Shaping a minibinder against an ArnR1-like winged helix-turn-helix domain

A phenylalanine lies among leucines and isoleucines on a helical surface, with lysine and arginine close by. This is our site on the target, an ArnR1-like winged helix-turn-helix domain-containing protein from Nitrososphaerota. All structures and binding effects here are computed, not observed.

The target sequence is MKYRSRTDIFASILQSANNPKGVGITTIMYKSFLSHYQLKKYLSIMLENDLIKLEAEEHLYKITEKGLRFLQLFSNINELIDTTKEYNI

The starting 77-residue minibinder is SEEEEEEIDEEQEEILDALEDKIDYLEERVEDDSESVFDLFLELMEAFQNLAETVTNKKVKKRLLRVARRLMRIMQQ

Folding the sequences together gives this model.
Amino acid sequence: MKYRSRTDIFASILQSANNPKGVGITTIMYKSFLSHYQLKKYLSIMLENDLIKLEAEEHLYKITEKGLRFLQLFSNINELIDTTKEYNI
Amino acid sequence: SEEEEEEIDEEQEEILDALEDKIDYLEERVEDDSESVFDLFLELMEAFQNLAETVTNKKVKKRLLRVARRLMRIMQQ
């Protein structure tokens, strides 16, 4: 099952990379349900926009402060929309 | 008081007007995938959250939720 929006995909990638030691690309692929080509395209955009950073020597991705802010806003706004629909989460 | 509430409601609707103008702009440019598109999207989420913390009027709240749904779908393929 694929995610419906690019925003949902960005959030999924950020959540997958939210590890203090960083995460490798294979872990992100697995957790976000993306193919290697799809993930490389999204990571390119996210790196350019400073949502995520690559520790090149270790080939590990880490979420940035901007990425964390994006994830926080994404979560808060979706919760507001879901609360209006009410009940069960 | 009732006039103060109406003034607040009108100000909040003006903010929503401005947000929707920026959403219109972003929707036209979303296919470019430029850094300015993403920075604007983040700014819109932040402005929306700030506005949402203050809205109490039911009519304004209903519009705010429509704008929120529109914003969260903006990068949909």

The binder faces the site mainly with its second and third helices. Each step makes one or more replacements in the template, the best design so far. Residues belong to the binder unless assigned to the target.

What does Gln49 to His do to predicted binding? Nothing notable, so the template stays. On helix 2, the glutamine lies against target Leu73 and hydrogen bonds to target Asn76. Histidine loses that bond but rests against both residues, which apparently serves as well.

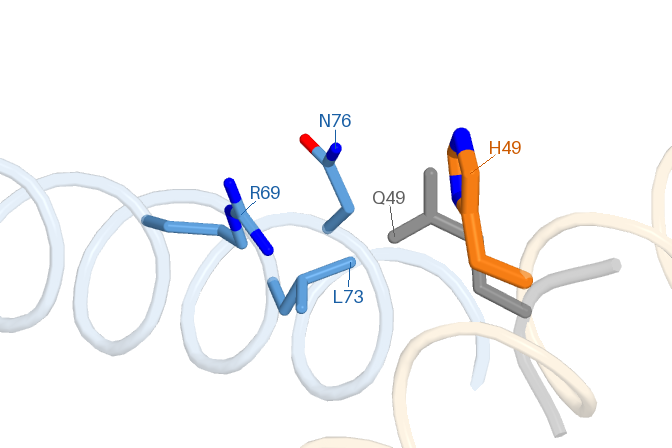
Gln49 to His near target Arg69, Leu73 and Asn76, with the old side chain gray, the new one orange and target residues blue. These views use one predicted model apiece and draw its polar contacts as dashes; the text follows the consensus of the predictions, so the two can differ.

Does Phe48 to Tyr compromise recognition of the target? Yes, predicted recognition suffers, and we keep Phe48. Either ring reaches from helix 2 to target Ile77 and Leu80, but Leu65 loses target Leu80 and Arg69 loses target Ile81. The added hydroxyl may sit poorly in these oily surroundings.

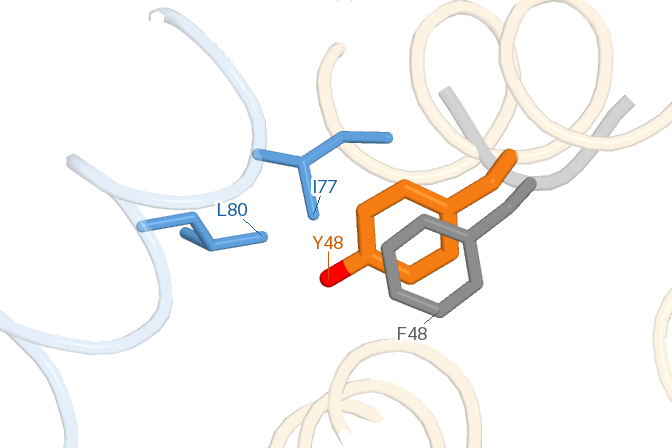
Phe48 to Tyr beside target Ile77 and Leu80.

Which word fits the modelled binding of Phe38 to Ile, stronger or weaker? Stronger, and this becomes the template. Early in helix 2, the ring touches target Phe10, Asn49 and Leu51. Isoleucine keeps the first two, while Met45 gains target Phe74. Perhaps the smaller side chain lets the helix settle more snugly.

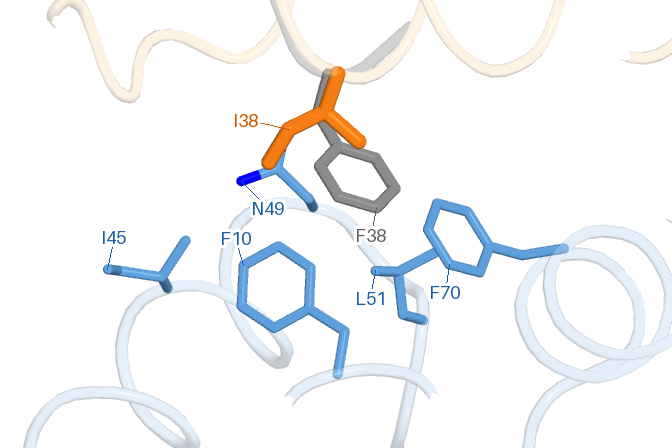
Phe38 to Ile among target Phe10, Asn49 and Leu51.

Where does Asp39 to Trp stand against the template in predicted binding? Far behind, so it is dropped. The aspartate on helix 2 forms a salt bridge with target Lys66, whereas the uncharged tryptophan only grazes that lysine. Losing the charge pair is the likely cost.

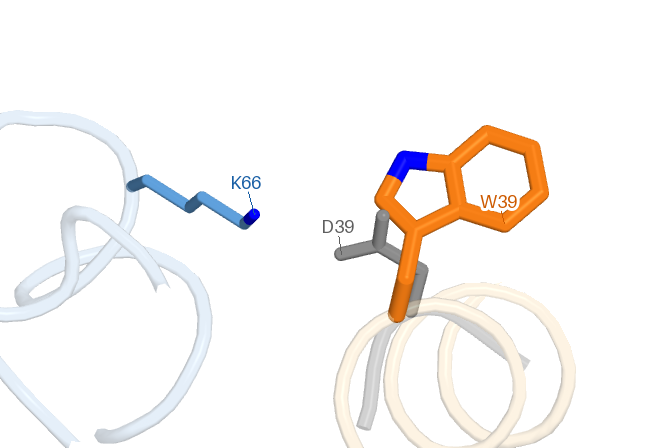
Asp39 to Trp beside target Lys66.

With Glu35 to Ser, Arg69 to Trp and Met72 to Gln, should the binder hold on less or more avidly? Far less avidly, by prediction, and none is kept. On helix 2, serine scarcely reaches target Asn49, which the glutamate touched. On helix 3, Trp69 gives up target Ile81, and Gln72 retains only that isoleucine from methionine's patch of target Phe74, Ile77 and Ile81. Poorer hydrophobic coverage is plausible, but we cannot divide the blame.

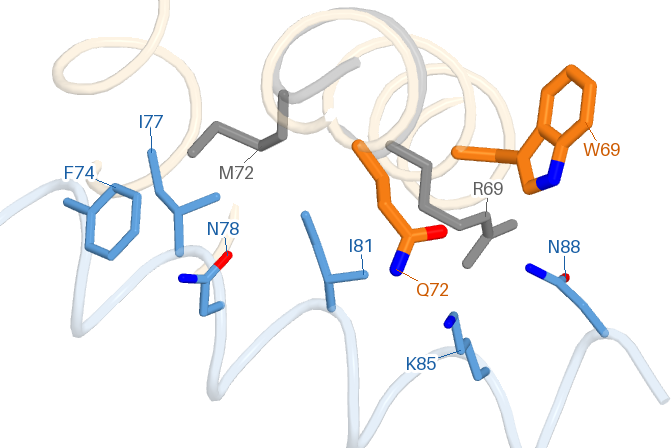
Met72 to Gln and Arg69 to Trp near target Phe74, Ile77 and Ile81.

Could Glu46 to Tyr, Ala52 to Leu and Ala68 to Pro weaken the interaction? Yes, it is expected to weaken greatly, and the template stands. On helix 2, Tyr46 forfeits a salt bridge with target Arg69, though Leu52 gains a hold on target Leu80. Pro68 touches target Ile77, Leu80 and Ile81, but proline tends to disrupt helices and may distort helix 3. Met45 also loses target Phe70 and Phe74, and no single cause can be isolated.

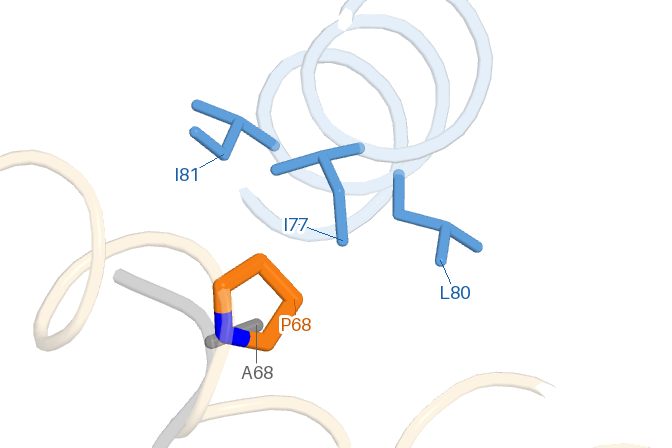
Ala68 to Pro beside target Ile77, Leu80 and Ile81.

What does Phe41 to Leu do to binding? The model weakens it sharply, so Phe41 stays. This helix 2 ring lies against target Thr7 and Phe70, while leucine loses the threonine and only brushes the phenylalanine. Being hydrophobic seems insufficient here without the ring's reach and flat face.

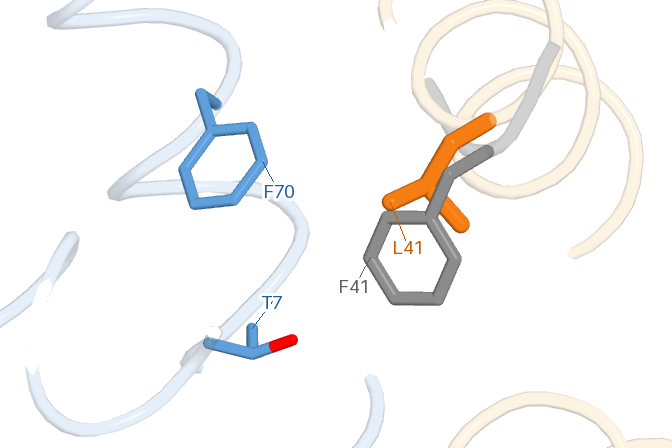
Phe41 to Leu beside target Thr7 and Phe70.

Do Glu46 to Gln and Arg69 to Lys compromise recognition? No, computed recognition is about the same, and the template is unchanged. Gln46 trades the salt bridge to target Arg69 for a hydrogen bond and still touches target Leu73. The binder's Lys69 leans on target Ile81 as its arginine did, so both conservative changes preserve their partners.

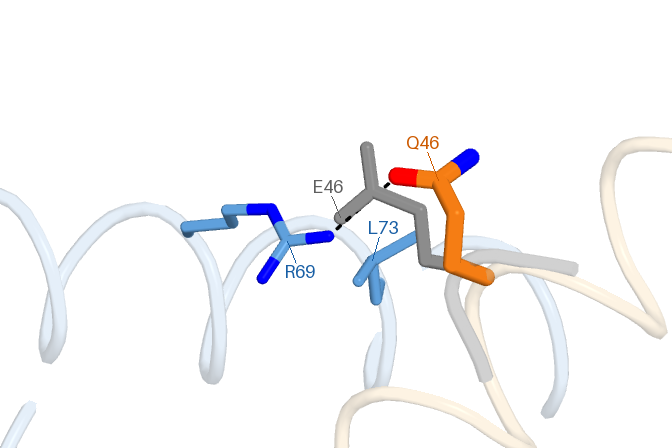
Glu46 to Gln beside target Arg69 and Leu73.

Is predicted binding stronger or weaker with Leu42 to Glu? Weaker, and we set it aside. Leucine on helix 2 covers target Lys66 and Phe70, but glutamate keeps only the phenylalanine and forms no salt bridge with the lysine. A charge probably suits that aromatic neighbour poorly.

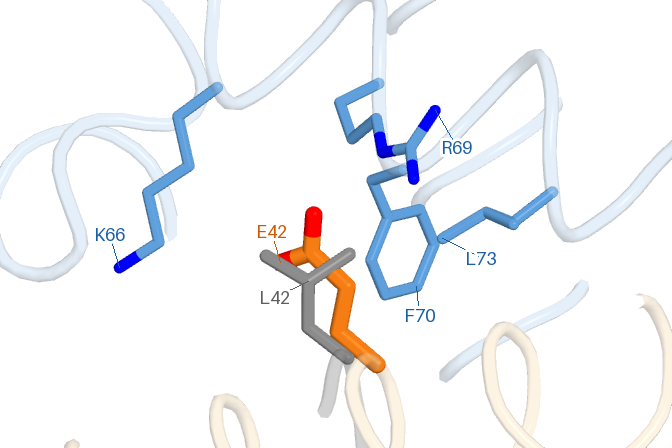
Leu42 to Glu near target Lys66, Arg69 and Phe70.

Where do Leu42 to Ile, Lys61 to Phe and Leu65 to Gln leave the design? Ahead in predicted binding, and all three enter the template. Ile42 keeps leucine's two partners. On helix 3, Phe61 lies against target Leu80 and Tyr87, where lysine made little contact. Gln65 exchanges packing against target Leu80 and Thr84 for a hydrogen bond to the backbone of that leucine. Ala52 and Leu64 also gain target Leu80, and Arg69 bonds to the backbone of target Ile81. The gain belongs to the set.

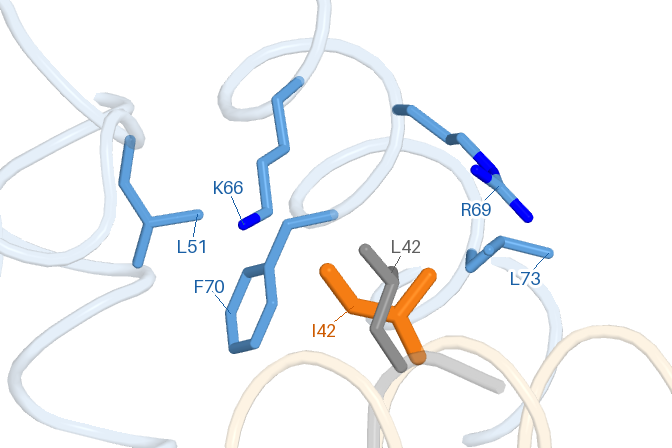
Leu42 to Ile among target Lys66, Arg69, Phe70 and Leu73.

Should Glu27 to Asp bind less or more avidly? About equally, in the model, so Glu27 remains. This helix 1 position makes no lasting target contact with either acid, and shortening it seems to matter little.

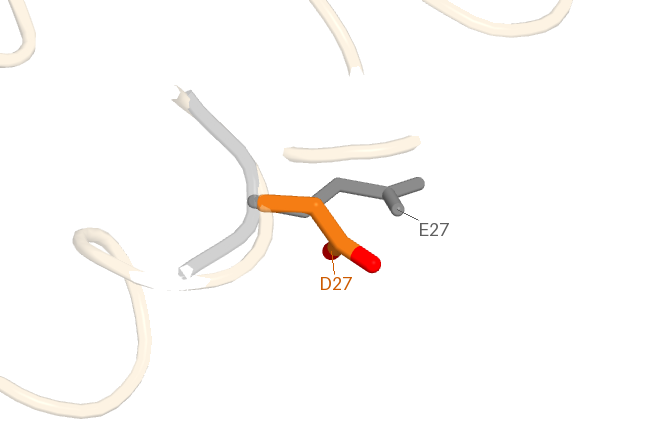
Glu27 to Asp, with no target residue close enough to draw.

Could Asp39 to Tyr, Lys58 to Arg and Phe61 to Ile weaken the interaction? Yes, the predicted loss is large, and all are discarded. Tyr39 abandons the salt bridge with target Lys66, and Ile61 loses the ring's contacts with target Leu80 and Tyr87. Position 58 on helix 3 has no stable partner either way. The result echoes the tryptophan at 39, though the missing ring may contribute too.

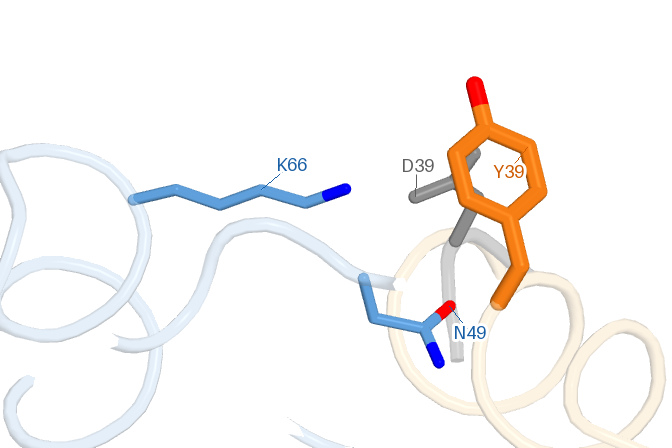
Asp39 to Tyr near target Asn49 and Lys66.

What does Met75 to Ala do to computed binding? It holds steady, and Met75 is retained. Near the end of helix 3, alanine keeps both the contacts with target Arg6 and Thr7 and the hydrogen bond to that arginine. The bond joins two backbones, so the long side chain appears dispensable.

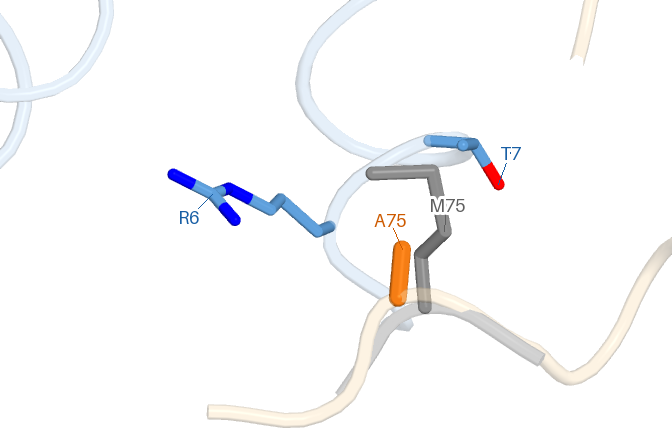
Met75 to Ala beside target Arg6 and Thr7.

Does Ala68 to Tyr compromise recognition? Yes, by prediction, so the alanine stays. Tyrosine presses on target Ile77 and Ile81, which alanine only skims, and hydrogen bonds to target Asn78. Yet Phe61, Leu64 and Gln65 all lose their hold on target Leu80. The bulky ring may lever helix 3 away, costing more than it adds.

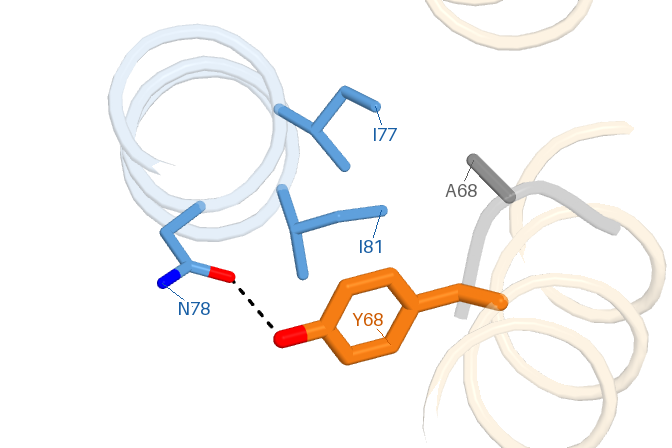
Ala68 to Tyr beside target Ile77, Asn78 and Ile81.

And Glu46 to Gln alone, stronger or weaker? Neither; predicted binding is about equal, and we keep the glutamate. Again a hydrogen bond to target Arg69 replaces the salt bridge, with target Leu73 still in contact. This position apparently manages without a full charge.

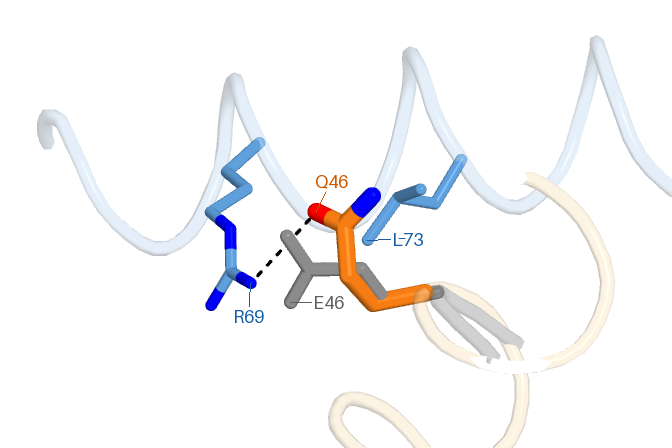
Glu46 to Gln near target Arg69 and Leu73.

Where do Met72 to Leu and Gln76 to Asn place the design? Ahead in modelled binding, making this the template. Leu72 keeps only target Ile77 of methionine's partners. At the tip of helix 3, where glutamine had no stable contact, the binder's Asn76 hydrogen bonds to target Ser5 and Thr7, including the threonine's backbone. These bonds may outweigh the lost packing and Met75's lost bond to target Arg6, but neither replacement is tested alone.

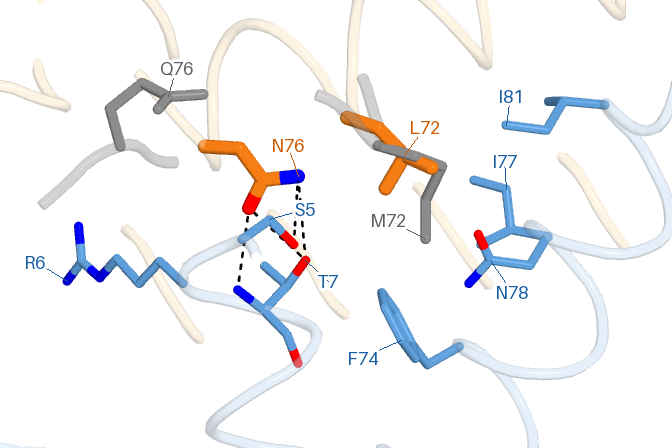
Met72 to Leu and Gln76 to Asn near target Ser5, Thr7, Phe74 and Ile77.

Should Gln65 to Leu bind less or more avidly? Less avidly, the model says, so Gln65 stays. Restoring leucine recovers packing against target Leu80 and Thr84 but removes the hydrogen bond to the backbone of target Leu80. This single replacement suggests that the polar link is worth more here.

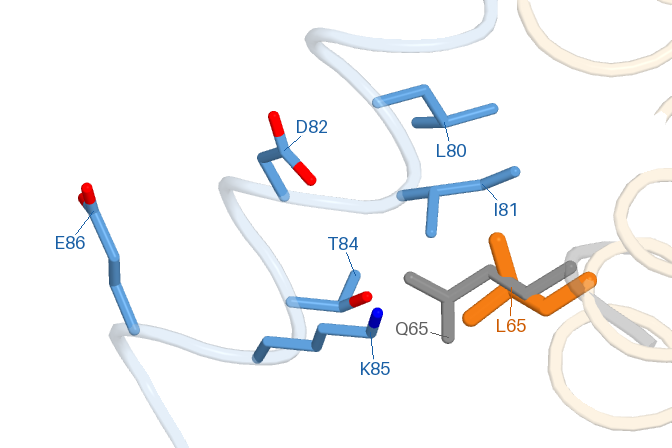
Gln65 to Leu near target Leu80, Ile81 and Thr84.

Could Met45 to Trp, Lys62 to Arg and Met75 to Thr weaken the interaction? Yes, greatly, by prediction, and the template is kept. Trp45 on helix 2 adds target Thr7 to methionine's partners, target Phe70, Leu73, Phe74 and Ile77. Thr75 bonds to the backbone of target Arg4, while position 62 on helix 3 stays clear of the target. However, Phe41 loses target Phe70, and the binder's Asn76 loses its bond to the backbone of target Thr7. Crowding by tryptophan is a reasonable but untested explanation.

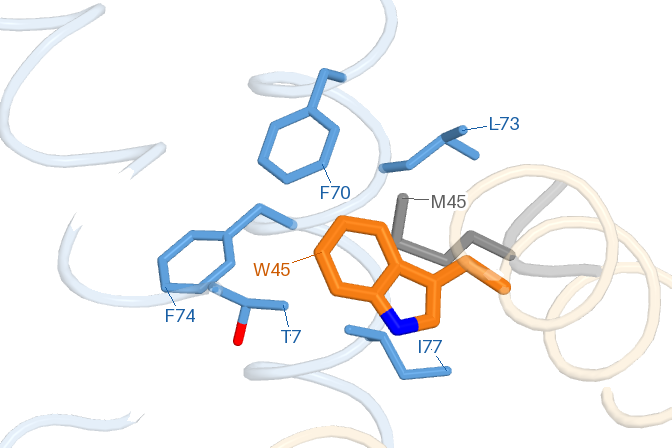
Met45 to Trp among target Thr7, Phe70, Leu73, Phe74 and Ile77.

The best design carries Ile38, Ile42, Phe61, Gln65, Leu72 and Asn76. Its predicted binding is far better than the starting design's, and its interface is modelled with confidence.

Its sequence is SEEEEEEIDEEQEEILDALEDKIDYLEERVEDDSESVIDLFIELMEAFQNLAETVTNKKVFKRLQRVARRLLRIMNQ

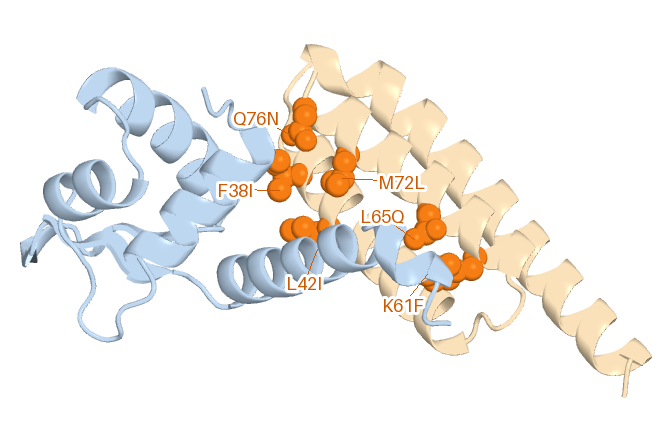
The final complex, with the target pale blue, the binder pale orange and side chains that differ from the start as orange spheres.

So what does this target want? The predictions favor a fitted hydrophobic core around target Phe70 and Ile77, with an aromatic ring at binder position 41, an aliphatic side chain at 42, methionine at 45 and a small residue at 68. They prefer isoleucine to phenylalanine at 38, and phenylalanine to tyrosine at 48. Phe61 over target Leu80 and Leu72 against target Ile77 also feature, though each arrives with other replacements.

Around that core, they favor aspartate at 39 for target Lys66, glutamate or glutamine at 46 for target Arg69, and glutamine at 65 for the backbone of target Leu80. Asparagine at 76 probably helps by bonding to target Ser5 and Thr7. They disfavor removing the acid at 39, shrinking 41, putting an acid at 42 or enlarging 68, even when the larger side chain makes new contacts of its own.